Client: The target is riboflavin kinase from Bacteroidota, possibly just one domain of it: MALANQYLGYNYFFTATVIEGKKLGRTIGYPTANLKISEDYKLIPKQGVYVVKSVIDKKVVFGMMNIGTNPTVNGQGLSIEVHFFDFDGDLYGQELVVSILHHLRDEQKFASLDILKQQLANDRLDSLSFIAE

The starting minibinder is: SAEFNRRQISSLARQFSKRDPAAHALMIRYVERLVAGEEIDDEELDRDMDREGLSEQDQQFIRSALDMAKEMPREDLEELLRRLREYQ

Consultant: All structures and binding outcomes here are computed predictions, not measurements.

Client: The first step is S10A, in the binder's helix 1, where S10 has no steady target contact. Does it cost us any binding?

Consultant: No cost; predicted binding holds. Alanine makes no steady contact either, so the hydroxyl seems dispensable. The starting design remains the running best.

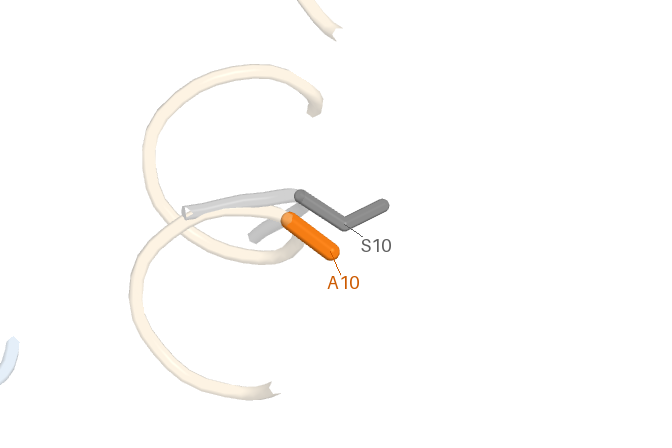
S10A, with no target residue near enough to draw; close-ups show old side chains in gray, new ones in orange and target residues in blue. In every panel, a dashed line is a polar contact in that particular model; only those that persist from model to model count as bonds in the text.

Client: Binder N5, in helix 1, hydrogen-bonds to target Y10 and N11. What's the verdict on N5T?

Consultant: Neutral. Predicted binding is about the same, and the substitution isn't kept. The shorter threonine loses those bonds without replacing them, which suggests they contribute little.

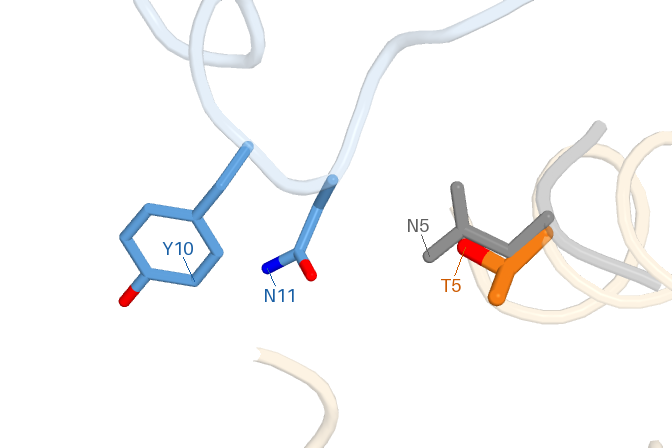
N5T, with target Y10 and N11.

Client: Binder D46, in helix 3, forms a salt bridge with target K58. Could you say whether D46E is favourable?

Consultant: Yes, it's predicted to be favourable and becomes the running best. Glutamate keeps the bridge and also packs against K58, probably because its extra methylene gives more reach. Elsewhere, binder Q60 gains contact with target L96, while binder S64 loses a hydrogen bond to target S54.

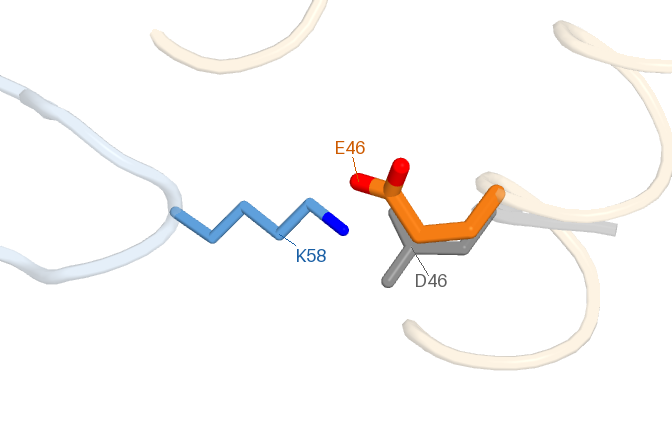
D46E, with target K58.

Client: In helix 4, binder E71 rests against target Y10 and pairs with the charge of K53. Is E71W deleterious?

Consultant: No, it is neutral in the predictions, and E71 stays. Tryptophan only grazes those residues, while binder Q8 gains a hydrogen bond to the backbone of target N11. The salt bridge appears expendable, and the large ring finds little to cover.

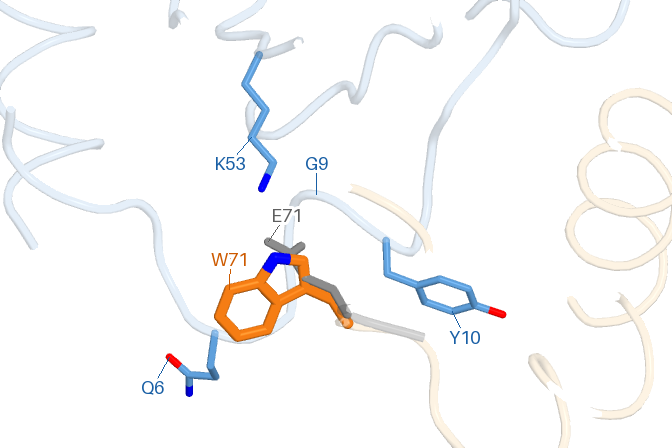
E71W, with target Q6, G9, Y10 and K53.

Client: Binder S11, in helix 1, hydrogen-bonds to target E39, and E71 still meets target Y10 and K53. Does binding survive S11N+E71R intact?

Consultant: No, predicted binding weakens, so both are dropped. N11 touches target E39 without the hydrogen bond, and binder R14 and Q15 lose their polar links to E39 too. R71 puts positive charge near target K53. Either the disrupted network or the repulsion could be responsible.

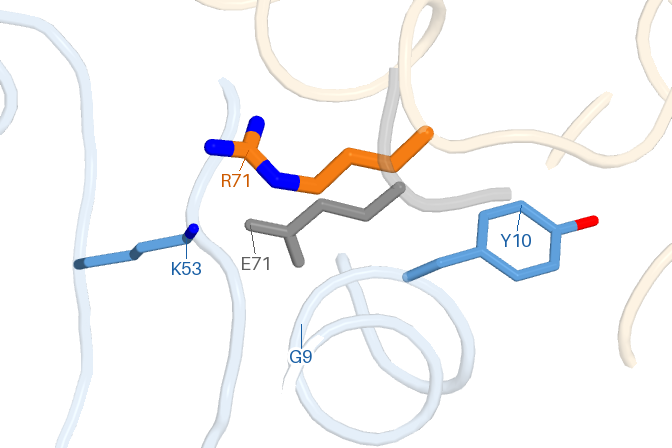
E71R, with target G9, Y10 and K53.

Client: Binder E46 packs against target K58 and forms a salt bridge with it. Assess whether E46R damages binding.

Consultant: It does; modelled binding suffers, and E46 stays. Arginine finds no steady contact, and packing is lost between binder Q60 and target L96, and between binder M68 and target V97. Taken with aspartate and glutamate, this suggests the lysine favours an acidic partner with enough reach.

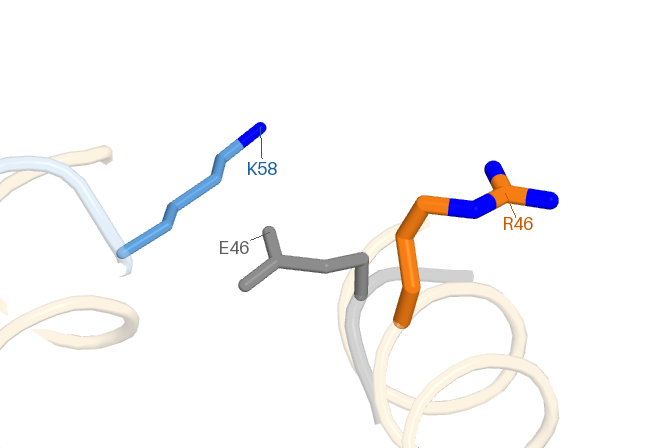
E46R, with target K58.

Client: Binder R7, in helix 1, lies against target L43. Does R7Q cost us anything?

Consultant: No cost; computed binding holds, though the running best is unchanged. Glutamine hydrogen-bonds to the target backbone at D40 and K42 and packs against Y41 and K42. Nearby, binder F4 gains a contact, Q8 switches hydrogen-bond partners, and Q15 loses its hold on target T15 and E39. The gains and losses may cancel.

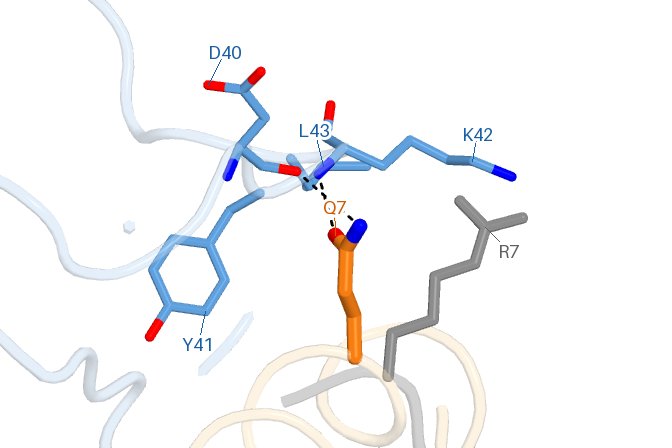
R7Q, with target D40, Y41, K42 and L43.

Client: Binder Q8, in helix 1, touches target Y12 and F13 and hydrogen-bonds to the F13 backbone. P73, in a binder loop, rests on target Y10. What's the verdict on Q8M+P73I?

Consultant: Unfavourable, with weaker predicted binding, so neither is kept. Methionine preserves the aromatic contacts but lacks the amide for that backbone bond, and isoleucine loses touch with Y10. Either loss might matter; this step can't separate them.

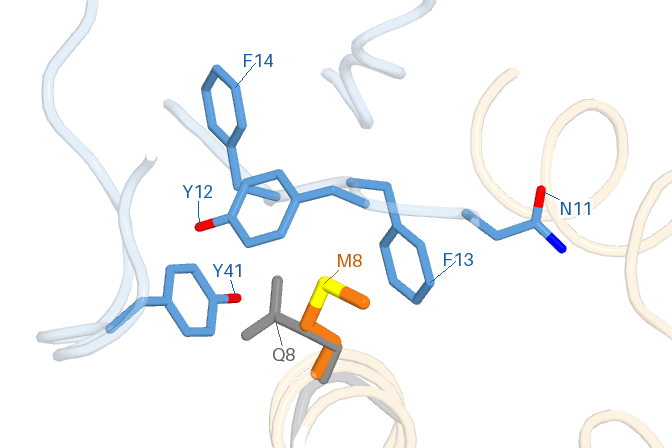
Q8M, with target N11, Y12, F13, F14 and Y41.

Client: In helix 4, binder S64 touches target V97 and hydrogen-bonds to its backbone, while binder D67 forms a salt bridge with target K53 and contacts V55. Could you say whether S64G+D67H is favourable?

Consultant: Yes, predicted binding improves, and both join the running best. G64 only brushes target V55 and V97, while H67 hydrogen-bonds to K53 and keeps the V55 contact. Binder Q60, F61 and R63 shed some packing. Glycine may let the helix settle against the target's strands, or histidine may suit this partly greasy, partly polar patch, but neither earns the credit alone.

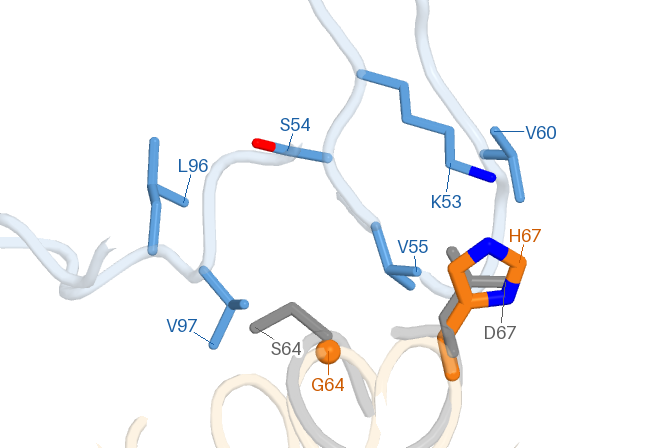
S64G+D67H, with target K53, S54, V55, V60, L96 and V97.

Client: Next along helix 4, binder A65 just grazes target V97. Is A65G deleterious?

Consultant: Yes, it's predicted to be deleterious, so A65 stays. Glycine grazes V97 too, so the contacts don't explain it. A second consecutive glycine may make the helix too flexible.

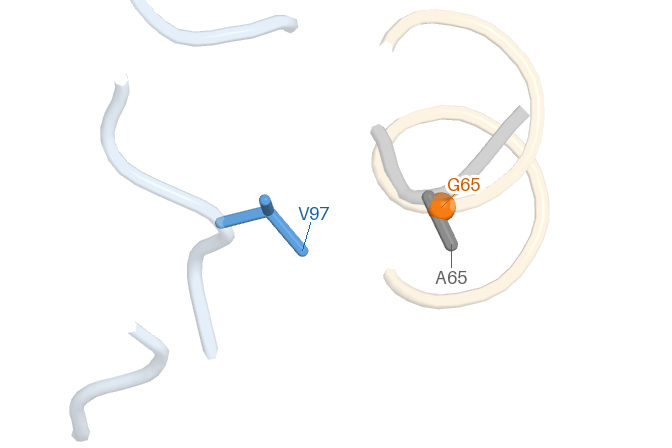
A65G, with target V97.

Client: Binder Q57, also in helix 4, hydrogen-bonds to the backbone of target G93. Does binding survive Q57N intact?

Consultant: Yes, intact as modelled, but the substitution isn't carried forward. Asparagine keeps that bond and adds packing and a backbone bond at target E95. Among other shifts, binder E71 loses a hydrogen bond to target N11, and binder R7 nears the like charge of target K42, possibly offsetting the gain.

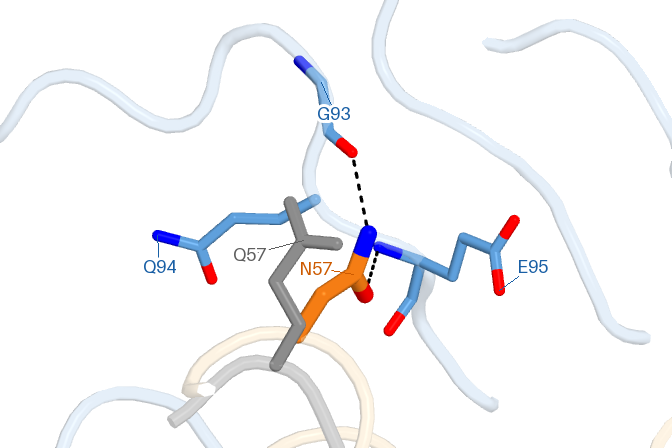
Q57N, with target G93, Q94 and E95.

Client: Binder Q15, in helix 1, lightly touches target T15, S38 and E39. Binder Q60, in helix 4, hydrogen-bonds to the target backbone at V55 and D57. Assess whether Q15H+Q60T damages binding.

Consultant: It does; predicted binding suffers, and the pair is discarded. H15 hydrogen-bonds to target T15 and E95, but T60 merely skims target V55, Q94 and L96. Threonine is probably too short to reach the backbone, though histidine could share the blame.

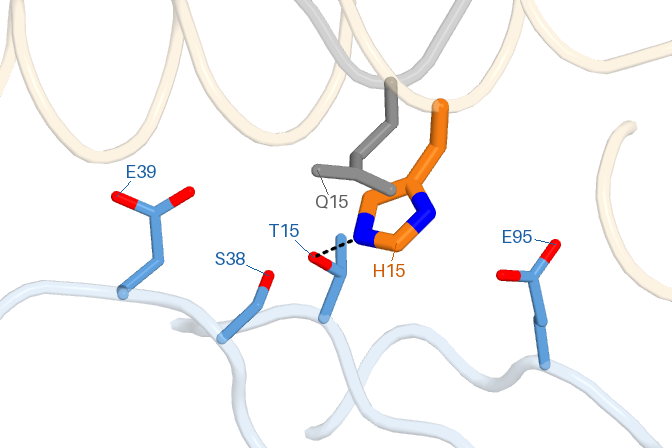
Q15H, with target T15, S38, E39 and E95.

Client: Binder N5 now contacts target L8, and binder R63, in helix 4, lies against target K58 despite their like charges. Does N5D+R63K cost us anything?

Consultant: Yes, predicted binding drops, so neither is kept. D5 and K63 retain those packing partners, and binder H67 gains contact with target V60. However, binder F4 leaves target Y12, and binder E71 loses its bond to target N11. The cost may be indirect, and can't be assigned to either substitution.

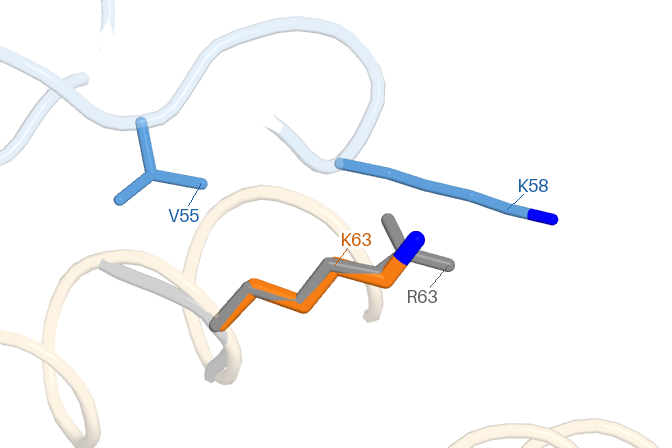
R63K, with target V55 and K58.

Client: Binder F4, in helix 1, nestles against target Y12 and L43. What's the verdict on F4Y?

Consultant: Neutral. Computed binding is essentially unchanged, and F4 stays. Tyrosine keeps the L43 contact but loses Y12, so either aromatic ring seems acceptable, with no evident benefit from the hydroxyl.

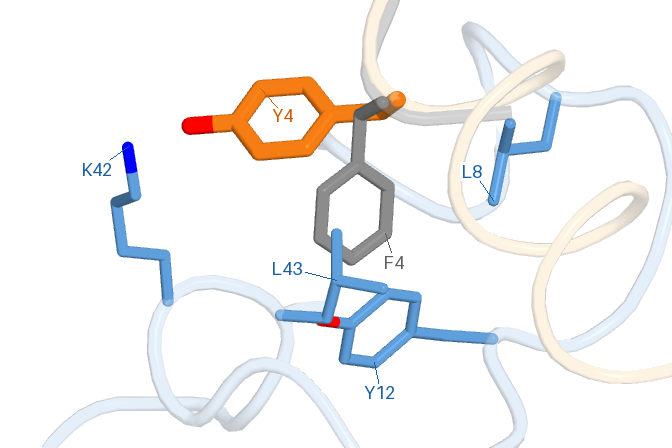
F4Y, with target L8, Y12, K42 and L43.

Client: Back in the loop, binder P73 sits against target Y10. Could you say whether P73N is favourable?

Consultant: Neither favourable nor harmful in the predictions, so P73 stays. Asparagine has no steady contact, and binder M72 also leaves target Y10. That packing looks optional, which hints that Q8M was the costlier half of Q8M+P73I, although isoleucine could behave differently from asparagine.

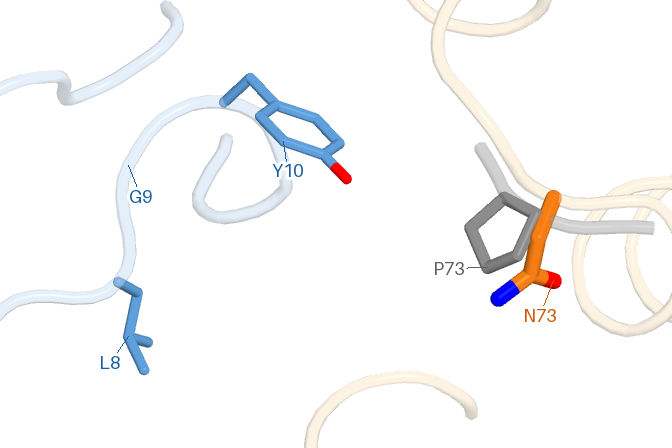
P73N, with target L8, G9 and Y10.

Client: Binder G64 makes only glancing contact with target V55 and V97. Is G64P deleterious?

Consultant: Yes, severely: predicted binding is far weaker, and G64 stays. Proline does pack against both valines, but binder M72 and D76 lose target Y10, and binder E71 loses its bond to target N11. Proline lacks the backbone NH that a helix relies on, so it probably distorts helix 4 and shifts what follows.

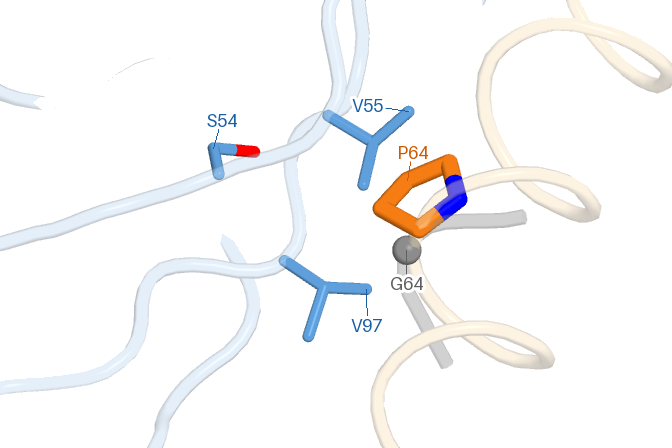
G64P, with target S54, V55 and V97.

Client: In helix 1, binder Q8 touches target F13 and bonds to its backbone, while binder I9 brushes target Y10. Does binding survive Q8E+I9P intact?

Consultant: No, modelled binding weakens, and the running best stands. E8 packs against target Y12 and F13 and gains a salt bridge to K42, but loses the backbone bond. P9 still brushes Y10, and binder R14 loses packing with target E39. The missing bond and a proline-strained helix are both plausible causes.

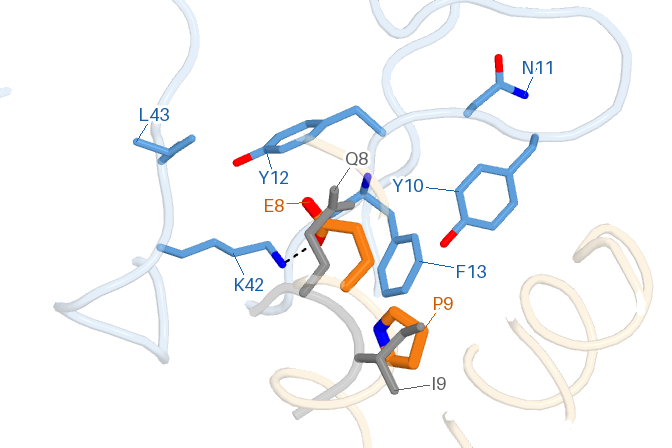
Q8E+I9P, with target Y10, N11, Y12, F13, K42 and L43.

Client: Binder V35, in helix 2, has no steady target contact, while binder M68, in helix 4, lies against target Y10 and F13. Assess whether V35I+M68V damages binding.

Consultant: It doesn't; predicted binding improves, making this the running best. V68 packs against target F13 and V97, and I35 remains without steady contact. Compact valine may fit that hydrophobic strand surface better, but isoleucine could help within the binder's fold, so the credit stays with the pair.

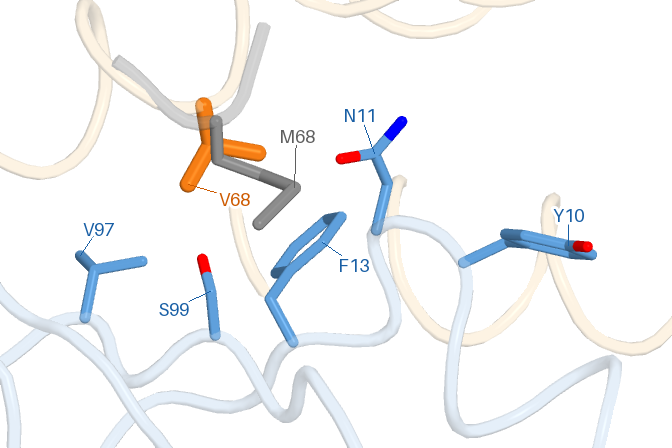
M68V, with target Y10, N11, F13, V97 and S99.

Client: Which design is best overall?

Consultant: The one carrying V35I+D46E+S64G+D67H+M68V. It is predicted to bind far better than the start, with a confidently modelled interface: SAEFNRRQISSLARQFSKRDPAAHALMIRYVERLIAGEEIDDEELERDMDREGLSEQDQQFIRGALHVAKEMPREDLEELLRRLREYQ

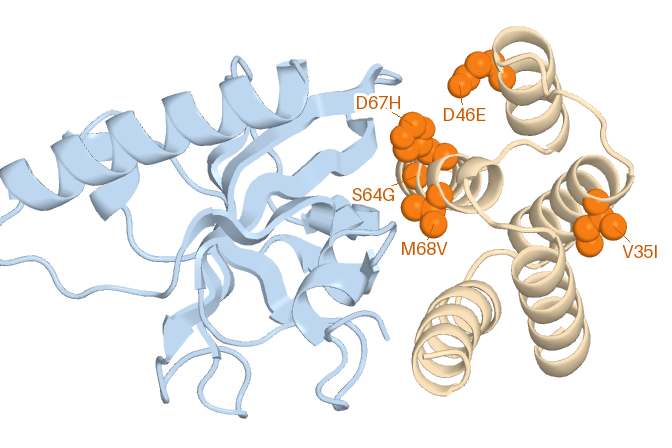
The whole final complex, with the target in pale blue, the binder in pale orange and side chains that differ from the start as orange spheres.

Client: What does this target want from a binder?

Consultant: The predictions favour a hydrophobic centre, with binder L12, F61, V68 and M72 covering the strand surface around target F13 and V97, and an aromatic residue at binder position 4 near target L43. Glutamines at binder positions 8 and 60 reach the target backbone and seem worth keeping, though both were only replaced in paired substitutions.

Around that centre, they favour a long acidic side chain at binder position 46 facing target K58, and the polar set of binder S11, R14 and Q15 around target E39. Binder G64 with H67, and I35 with V68, are supported as pairs. Binder positions 5, 7, 10, 57, 71 and 73 each tolerate a substitution without predicted gain.

The predictions argue against proline in the contacting helices, above all at 64, a further glycine at 65, and arginine at 46 or possibly 71, facing the target's lysines. Added contacts alone don't ensure better predicted binding; they appear to help only when the helices and existing polar links hold.